# Substitutions in a minibinder against probable Ufm1-specific protease 1

The target is probable Ufm1-specific protease 1 from *Drosophila melanogaster*.

Target sequence: MAAEKCAEEFGDSSAASLKIVPKDYAYPLLEDPQGALTTPTEGGRTLVTRGGFNYFHYGCDGHQDAGWGCGYRTLQSAISWIQRRQGSSGHVPSIREIQQILVAIGDKGPEFVGSRDWIGTLEEFYVIDVLHQVPCKILHAKELSSDEILGELRSYFEKYQGFVAMGGLSDTASKAITGYHCSARGRIFLQVVDPHFVGVPSSRQHLIDLGYVRWVPVDEFAGSTYNLCLILQP

Starting binder: MGDFTVSASPDEYTVINRSRPPSVPNTLELRRERVREIKAVMAAAQAEFDRLDAEARRRARRR

This is the structural model for those sequences.
């Protein structure tokens, strides 16, 4: 019994275990959660994610992942963005399906499926690379608020108007960066979409009022190391 | 295929993967090999960054 089950898990059916099936979400997932934000200052320069994505967050599909799931939720939002940019009609993988992908590609052992183990920016990168064959820039930044890193983010949004997955090494929190704003006086803000919300958002404004979607002055990132995945999808 | 652009300094490192050629099959074995390759590149970048950061910290302390 155990040997037969192990053979089925490692045989030719391994490719079939990467199937991504339709999902039942707890509600019609909010689209473009950042869409109701206004710019943080008048004037200056604003660059934001082009196209759209769905807001994935704790518990949005019935999987109770508060406390450990934010990396998966950021990845799900990123994938929804990639799919819309590519014009594909695929489904966004569930947490379980993401875990199965990571096991199938040799990143994790089989016990990872069904676990409550979080993922970071590197696992997000592996899944994007495998599923979508989209180049990414992995940026390990000792100081996110530095001129060098902020310049790289500005250039990224100028060229791609894309989606960035962010992982904090100190707080182990995962969020998305979906915009860059520089005021007329040179003050810089990053647009952040935070998947740590629990519940059903009543509107985009509801998320904004609660602080899950906002323009963050870059000083708030000071003193911490971050891993960024800049998705190079045109 | 498998091309990466890597840089490191005391303050950051970057790794950029290149687009795979569209004619390359995306078999499970090639996906596993790709992940192993990415992991090796990331580990080397991290190690170089760690060495550069440690050297920079030592130089700053000698003042």
């Amino acid at each position: 019994m155990a040997a037969e089950k192990c053979a089925e898990e490692f045989g030719d059916s391994s490719a079939a275990s990467l199937k991504i099936v339709p999902k039942d979400y707890a509600y019609p997932l909010l689209e473009d959660p950042q869409g109701a934000l206004t710019t943080p200052t008048e004037g200056g320069r604003t660059l934001v994610t082009r196209g759209g994505f769905n807001y994935f967050h704790y518990g949005c599909d019935g999987h109770q992942d508060a406390g450990w799931g934010c990396g998966y939720r950021t990845l799900q939002s990123a994938i929804s963005w990639i799919q819309r940019r590519q014009g594909s009609s695929g489904h966004v993988p569930s947490i379980r399906e993401i875990q199965q992908i990571l096991v199938a590609i040799g990143d994790k052992g089989p016990e990872f499926v069904g676990s409550r183990d979080w993922i970071g920016t590197l696992e997000e990168f592996y899944v994007i690379d495998v599923l979508h064959q989209v180049p990414c820039k992995i940026l390990h930044a000792k100081e996110l608020s530095s001129d060098e890193i902020l310049g790289e983010l500005r250039s990224y949004f100028e060229k791609y108007q894309g989606f960035v997955a962010m992982g904090g090494l100190s707080d182990t929190a995962s969020k998305a960066i979906t915009g860059y704003h520089c005021s007329a006086r040179g003050r810089i803000f990053l647009q952040v979409v935070d998947p740590h919300f629990v519940g059903v958002p009543s509107s985009r404004q509801h998320l904004i009022d609660l602080g899950y979607v906002r323009w963050v002055p870059v000083d708030e990132f000071a003193g911490s190391t971050y891993n960024l995945c800049l998705i190079l999808q045109p | 295929m498998g091309d990466f652009t890597v840089s490191a300094s005391p303050d950051e490192y970057t790794v950029i993967n290149r687009s795979r050629p569209p004619s390359v099959p995306n078999t499970l074995e090639l996906r596993r090999e790709r992940v192993r390759e990415i992991k090796a590149v990331m580990a080397a970048a991290q190690a170089e960054f760690d060495r550069l950061d440690a050297e920079a910290r030592r130089r700053a302390r000698r003042r």

All structures and binding outcomes below are predictions from modelled complexes, not measurements.

## Trial 1: D11G and E12M

Binder loop residue D11 forms a backbone hydrogen bond with target K142, while strand residue E12 rests against target L139 and I149, near E152. The D11G/E12M variant is predicted to bind more strongly than the starting design, and both substitutions are carried forward. G11 keeps the backbone bond, and M12 adds packing against target E148 and E152. Removing negative charge beside these glutamates probably helps, although neither substitution is tested alone.

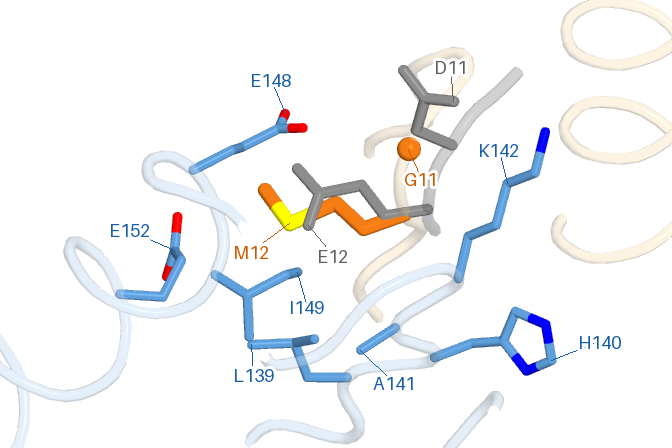
D11G and E12M near target L139, K142, E148, I149 and E152, with old side chains gray, new ones orange and target residues blue. Each close-up shows one of several predicted models, with close polar atoms joined by dashes; the description keeps to bonds found in a majority of the models.

## Trial 2: M12E, I38K and K39N

M12E returns glutamate to the target's acidic patch. In the binder helix, I38K replaces a contact with target F125 and Y126, and K39N replaces the lysine paired with target D107. When these are applied, binding should weaken greatly, so they are dropped. No reliable pose emerges, but renewed repulsion, charge on a nonpolar surface and a missing salt bridge could all contribute.

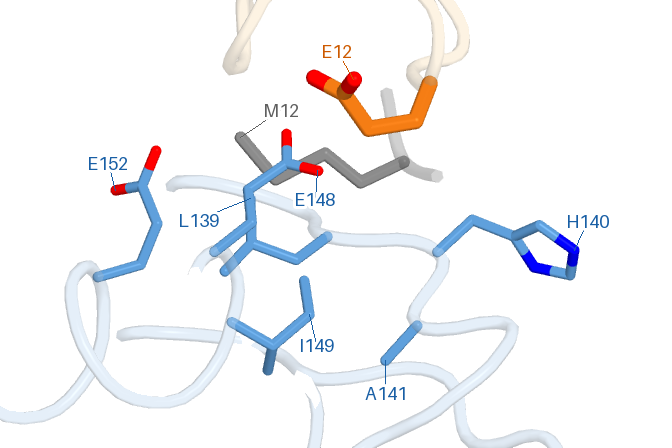
M12E beside target L139, E148, I149 and E152.

## Trial 3: M12S, I38M and Q46L

Binder M12 lies across the acidic patch, I38 meets target F125 and Y126, and helix residue Q46 grazes target H140. Probably, M12S, I38M and Q46L leave the binder holding about as tightly as the best design so far, which is retained. S12 hydrogen-bonds to target E148, M38 keeps both aromatic contacts, and L46 finds no consistent partner. A large hydrophobic residue therefore seems optional at position 12.

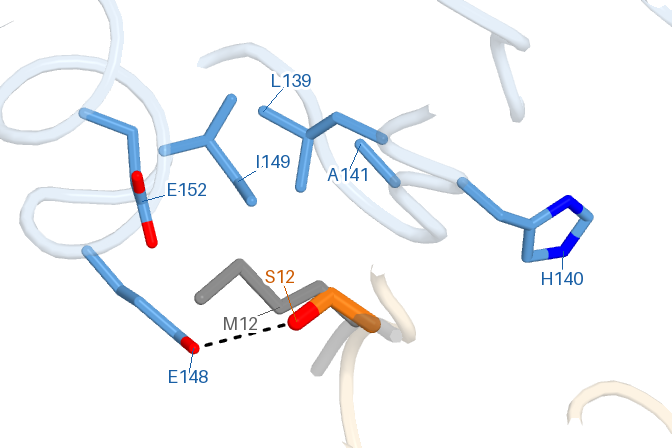
M12S beside target L139, E148, I149 and E152.

## Trial 4: V15Q, S19Q and N26F

Binder strand residue V15 pairs through its backbone with target I138, while loop residues S19 and N26 brush target Q133. In silico, V15Q, S19Q and N26F should lower affinity sharply, and none is kept. The binder cannot be placed with confidence, so contacts offer no explanation. Losing valine, which favors strands, may disturb the pairing.

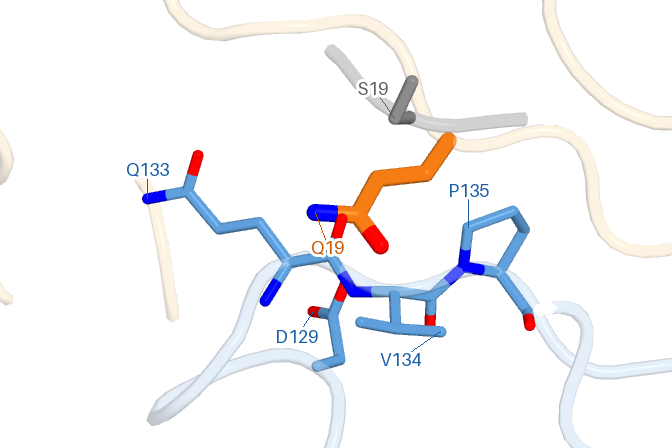
S19Q near target D129, Q133, V134 and P135.

## Trial 5: Y13D, R31A and V35L

Binder strand residue Y13 lies against target H140 and bonds to its backbone, while helix residues R31 and V35 touch target V130 and I105, respectively. The predicted verdict on Y13D, R31A and V35L is much worse binding, and they are discarded. Those contacts nevertheless persist, and L35 also reaches target G106, D107 and Y126. Aspartate may replace the aromatic ring poorly, but the contacts do not establish a cause.

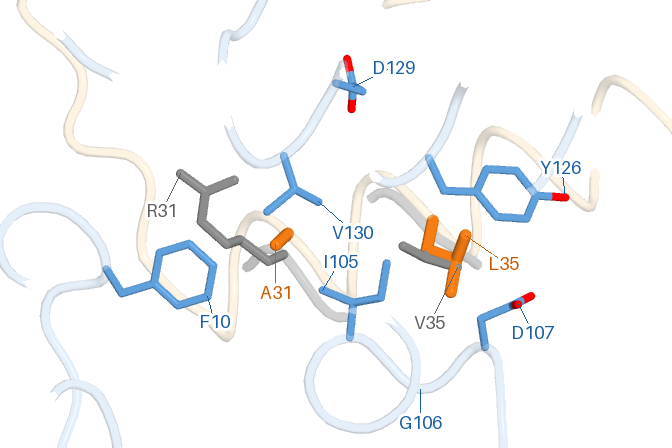
R31A and V35L near target I105, D107, Y126 and V130.

## Trial 6: G11R and I38W

Binder G11 bonds to the backbone of target K142, and I38 sits on target F125 and Y126. Carrying G11R and I38W, the binder is predicted to underperform the best design so far, which stays. R11 gains a salt bridge with target E148, and W38 extends to target I138. These gains do not explain the decline, which might reflect lost loop flexibility or the bulk of tryptophan.

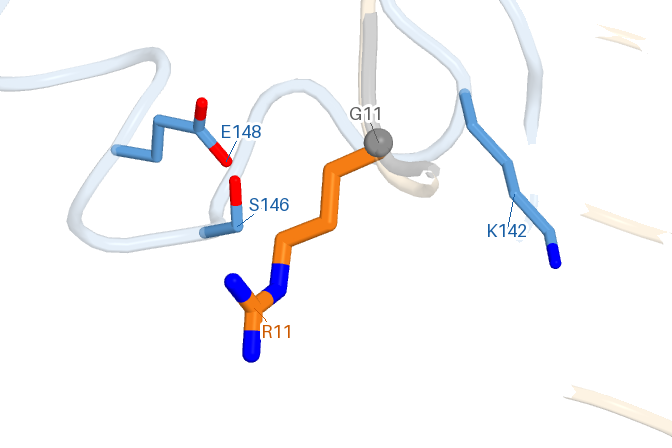
G11R near target K142, S146 and E148.

## Trial 7: M12R and I16V

On the binder strand, M12 covers the acidic patch and I16 leans on target K137. The M12R/I16V variant is expected to bind about as strongly as the best design so far and is not adopted. V16 keeps its contact, while R12 forms salt bridges with target E148 and E152. Repulsion from nearby target K137 may offset them.

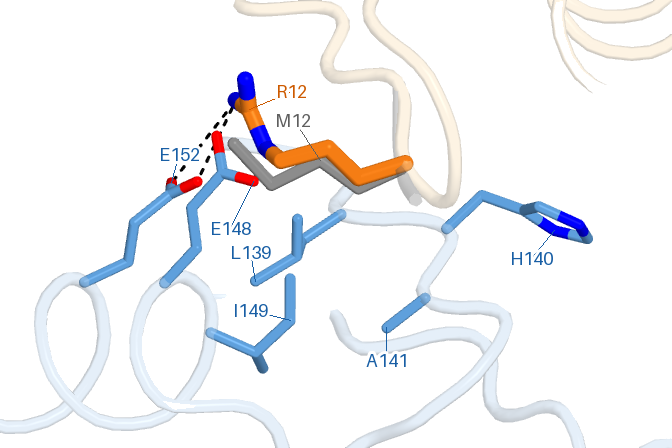
M12R beside target L139, E148, I149 and E152.

## Trial 8: M12S, Y13L and R34H

Binder M12 meets the acidic patch, Y13 meets target H140, and helix residue R34 forms a salt bridge with target D129. When M12S, Y13L and R34H are applied, binding should weaken greatly, and they are set aside. The model yields no trustworthy pose. Since M12S is tolerated in trial 3, loss of the ring or the salt bridge is the likelier cause.

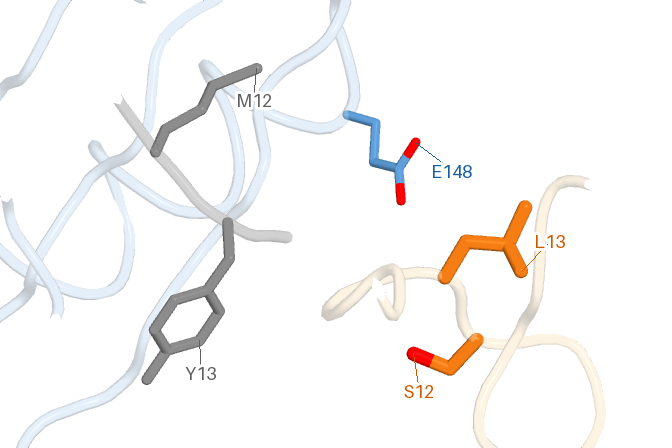
M12S and Y13L with target E148, the previous binder superimposed on the new pose.

## Trial 9: S9K

S9, in the binder's first strand, hydrogen-bonds to target E148. Probably, S9K leaves binding about as tight as before, so serine stays. K9 lies against E148 and forms a salt bridge with it, apparently exchanging one polar interaction for another of similar worth.

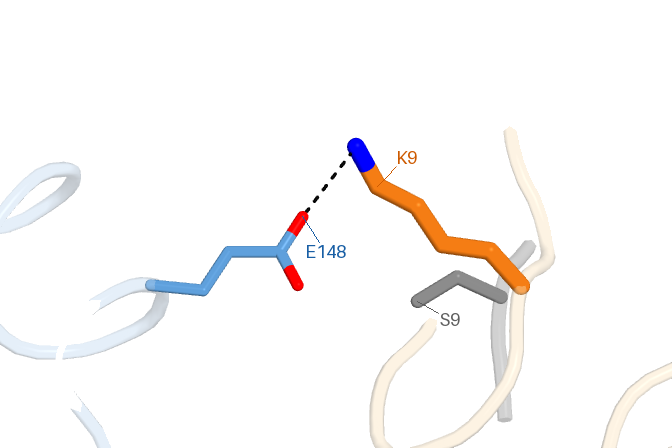
S9K beside target E148.

## Trial 10: V35H, K39H and M42Y

Along the binder helix, V35 touches target I105, K39 pairs with target D107, and M42 rests on target L122 and I138. In silico, V35H, K39H and M42Y should lower affinity, and they are not kept. H35 hydrogen-bonds to D107 and Y42 retains methionine's partners, but H39 only skims target Y126. The lost salt bridge is a plausible cost, though the larger rings at 35 and 42 may also fit poorly.

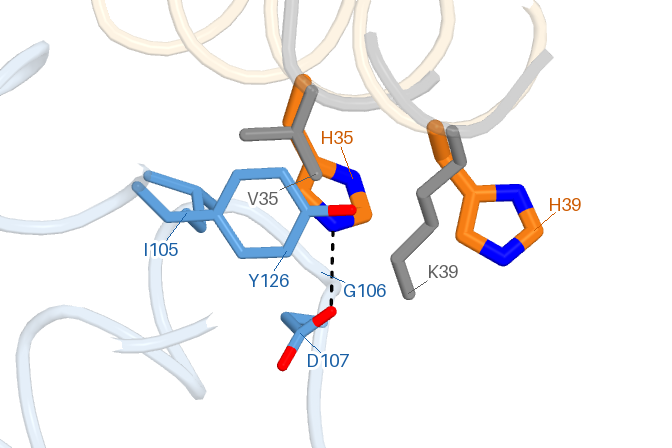
V35H and K39H near target I105, G106, D107 and Y126.

## Trial 11: R31L

Binder R31 lies against target V130. The computed verdict on R31L is roughly steady binding, and arginine is retained. L31 touches both V130 and target I105, while binder L28 and R32 lose packing against target A104. The gains and losses may cancel.

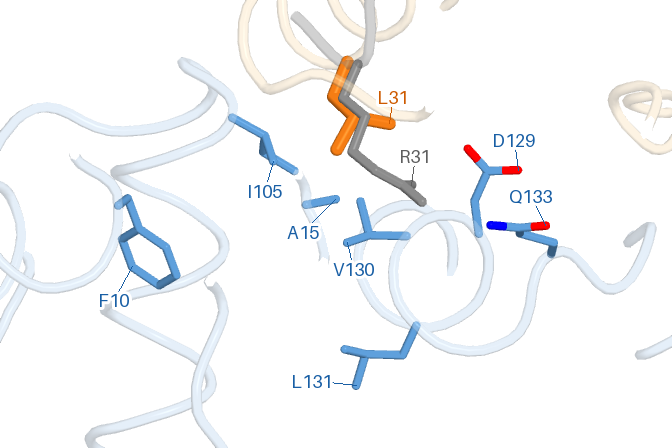
R31L near target I105, D129 and V130.

## Trial 12: N17L

Binder strand residue N17 touches target F125 and P135 and hydrogen-bonds to target D129 and C136. Carrying N17L, the binder is predicted to outperform the best design so far, and the substitution is carried forward. L17 gives up the side-chain hydrogen bonds, keeps the backbone pairing with C136, and settles against target F125 and I138. This nonpolar site appears to reward hydrophobic packing over polar bonds.

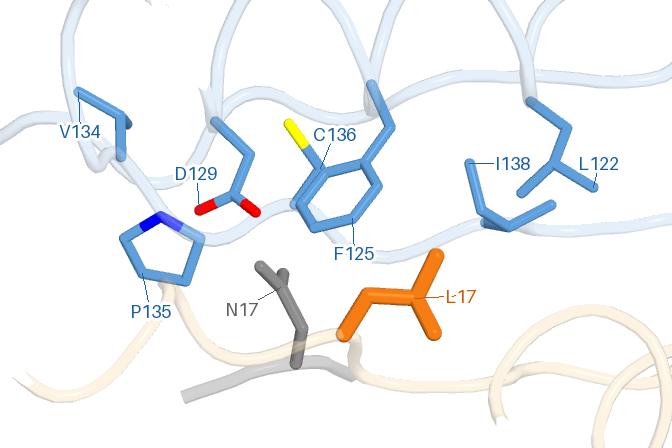
N17L near target F125, D129, C136 and I138.

## Trial 13: T14A, L17N and S19P

Binder strand residue T14 touches target K137 and L139, L17 sits on target F125 and I138, and S19 now meets target Q133 and V134. The T14A/L17N/S19P variant is predicted to bind less strongly than the best design so far and is dropped. A14 retains only K137, P19 shifts to target P135, and N17 recovers its polar bonds. Given trial 12, losing leucine is the likeliest reason.

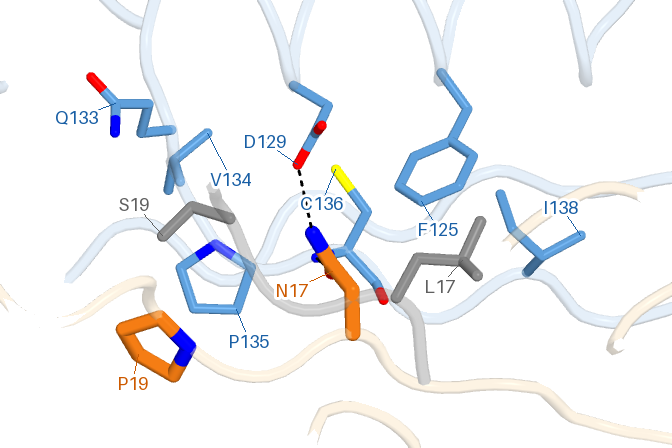
L17N and S19P near target F125, D129, P135 and I138.

## Trial 14: L17Y and V35L

Binder L17 contacts target F125 and I138, and V35 now contacts target I105, D107 and Y126. When L17Y and V35L are applied, binding should persist essentially unchanged, and neither is adopted. Both new residues keep the same partners, suggesting that these sites have room for larger, mostly nonpolar side chains.

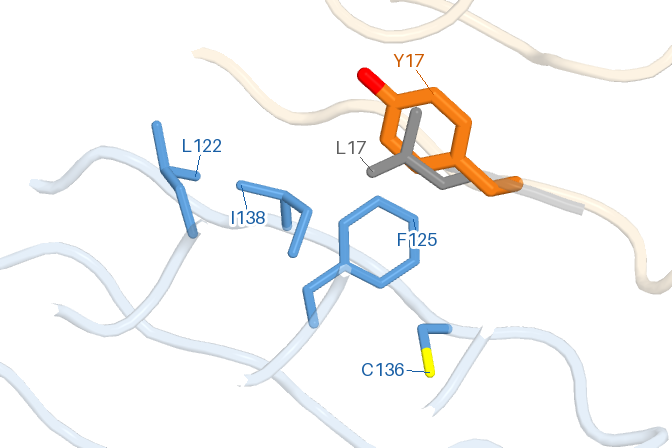
L17Y near target L122, F125, C136 and I138.

## Trial 15: T14A, R18P and S19A

Binder T14 rests on target K137 and L139. In the following loop, R18 grazes target F125 and P135, and S19 meets target Q133 and V134. Probably, T14A, R18P and S19A leave the binder holding slightly more tightly, and all are carried forward. A19 keeps serine's partners, while A14 and P18 make only glancing contact, so the interface does not explain the gain. Proline may stiffen the loop, but its effect is not isolated.

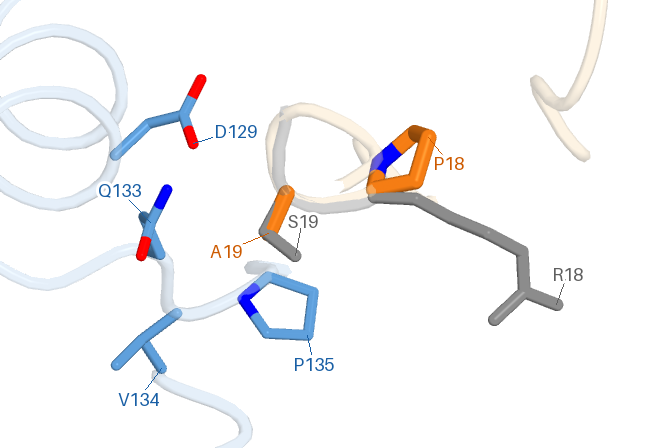
R18P and S19A near target D129, Q133, V134 and P135.

## Trial 16: E29R, R31L and V35L

In the binder helix, E29 lies near the like-charged target D12, R31 now forms a salt bridge with target D129, and V35 touches target I105, D107 and Y126. In silico, E29R, R31L and V35L should lower affinity, and they are not kept. R29 pairs with target D12 and both leucines preserve the local packing, but position 31 loses its salt bridge and binder I38 loses target Y126. That bridge is absent from the design on which R31L is neutral in trial 11, which may account for the difference, although E29R could also contribute.

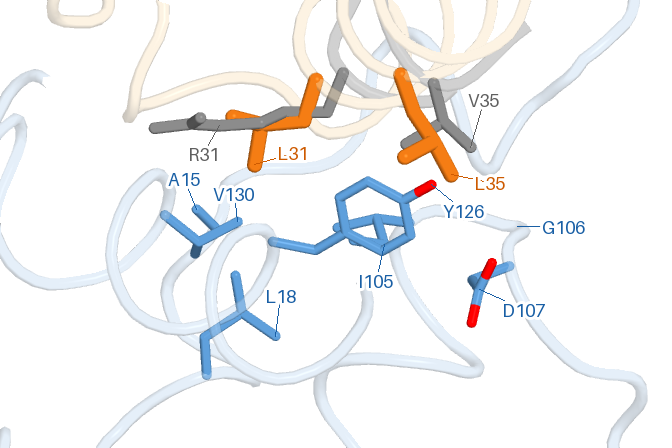
R31L and V35L near target I105, D107, Y126 and V130.

## The final design and the target's preferences

The best design overall comes from trial 15 and carries D11G, E12M, T14A, N17L, R18P and S19A. It is predicted to bind far better than the starting design, with a confidently modelled interface.

Final binder: MGDFTVSASPGMYAVILPARPPSVPNTLELRRERVREIKAVMAAAQAEFDRLDAEARRRARRR

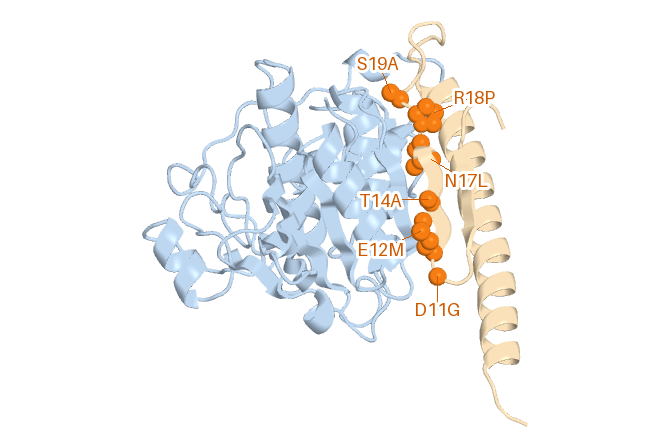
The final complex, with the target pale blue, the binder pale orange and side chains that differ from the start as orange spheres.

The predictions favor a binder whose backbone at positions 11, 13, 15 and 17 pairs with target K142, H140, I138 and C136. The clearest side-chain preference is for a hydrophobic residue at 17, against target F125 and I138. Near target E148 and E152, they favor avoiding acidic residues: glycine serves at binder position 11 and methionine at 12, where serine and arginine also appear tolerated. Extra salt bridges to this patch bring no predicted gain.

On the binder helix, the favored design places nonpolar residues at 35, 38 and 42 against target I105, Y126 and L122, with arginines at 31 and 34 facing target D129 and lysine at 39 facing target D107. Variants that replace binder Y13, V15, R34 or K39, or put lysine or tryptophan at 38, all have lower predicted affinity. Those changes are best avoided, although each is assessed only alongside other substitutions.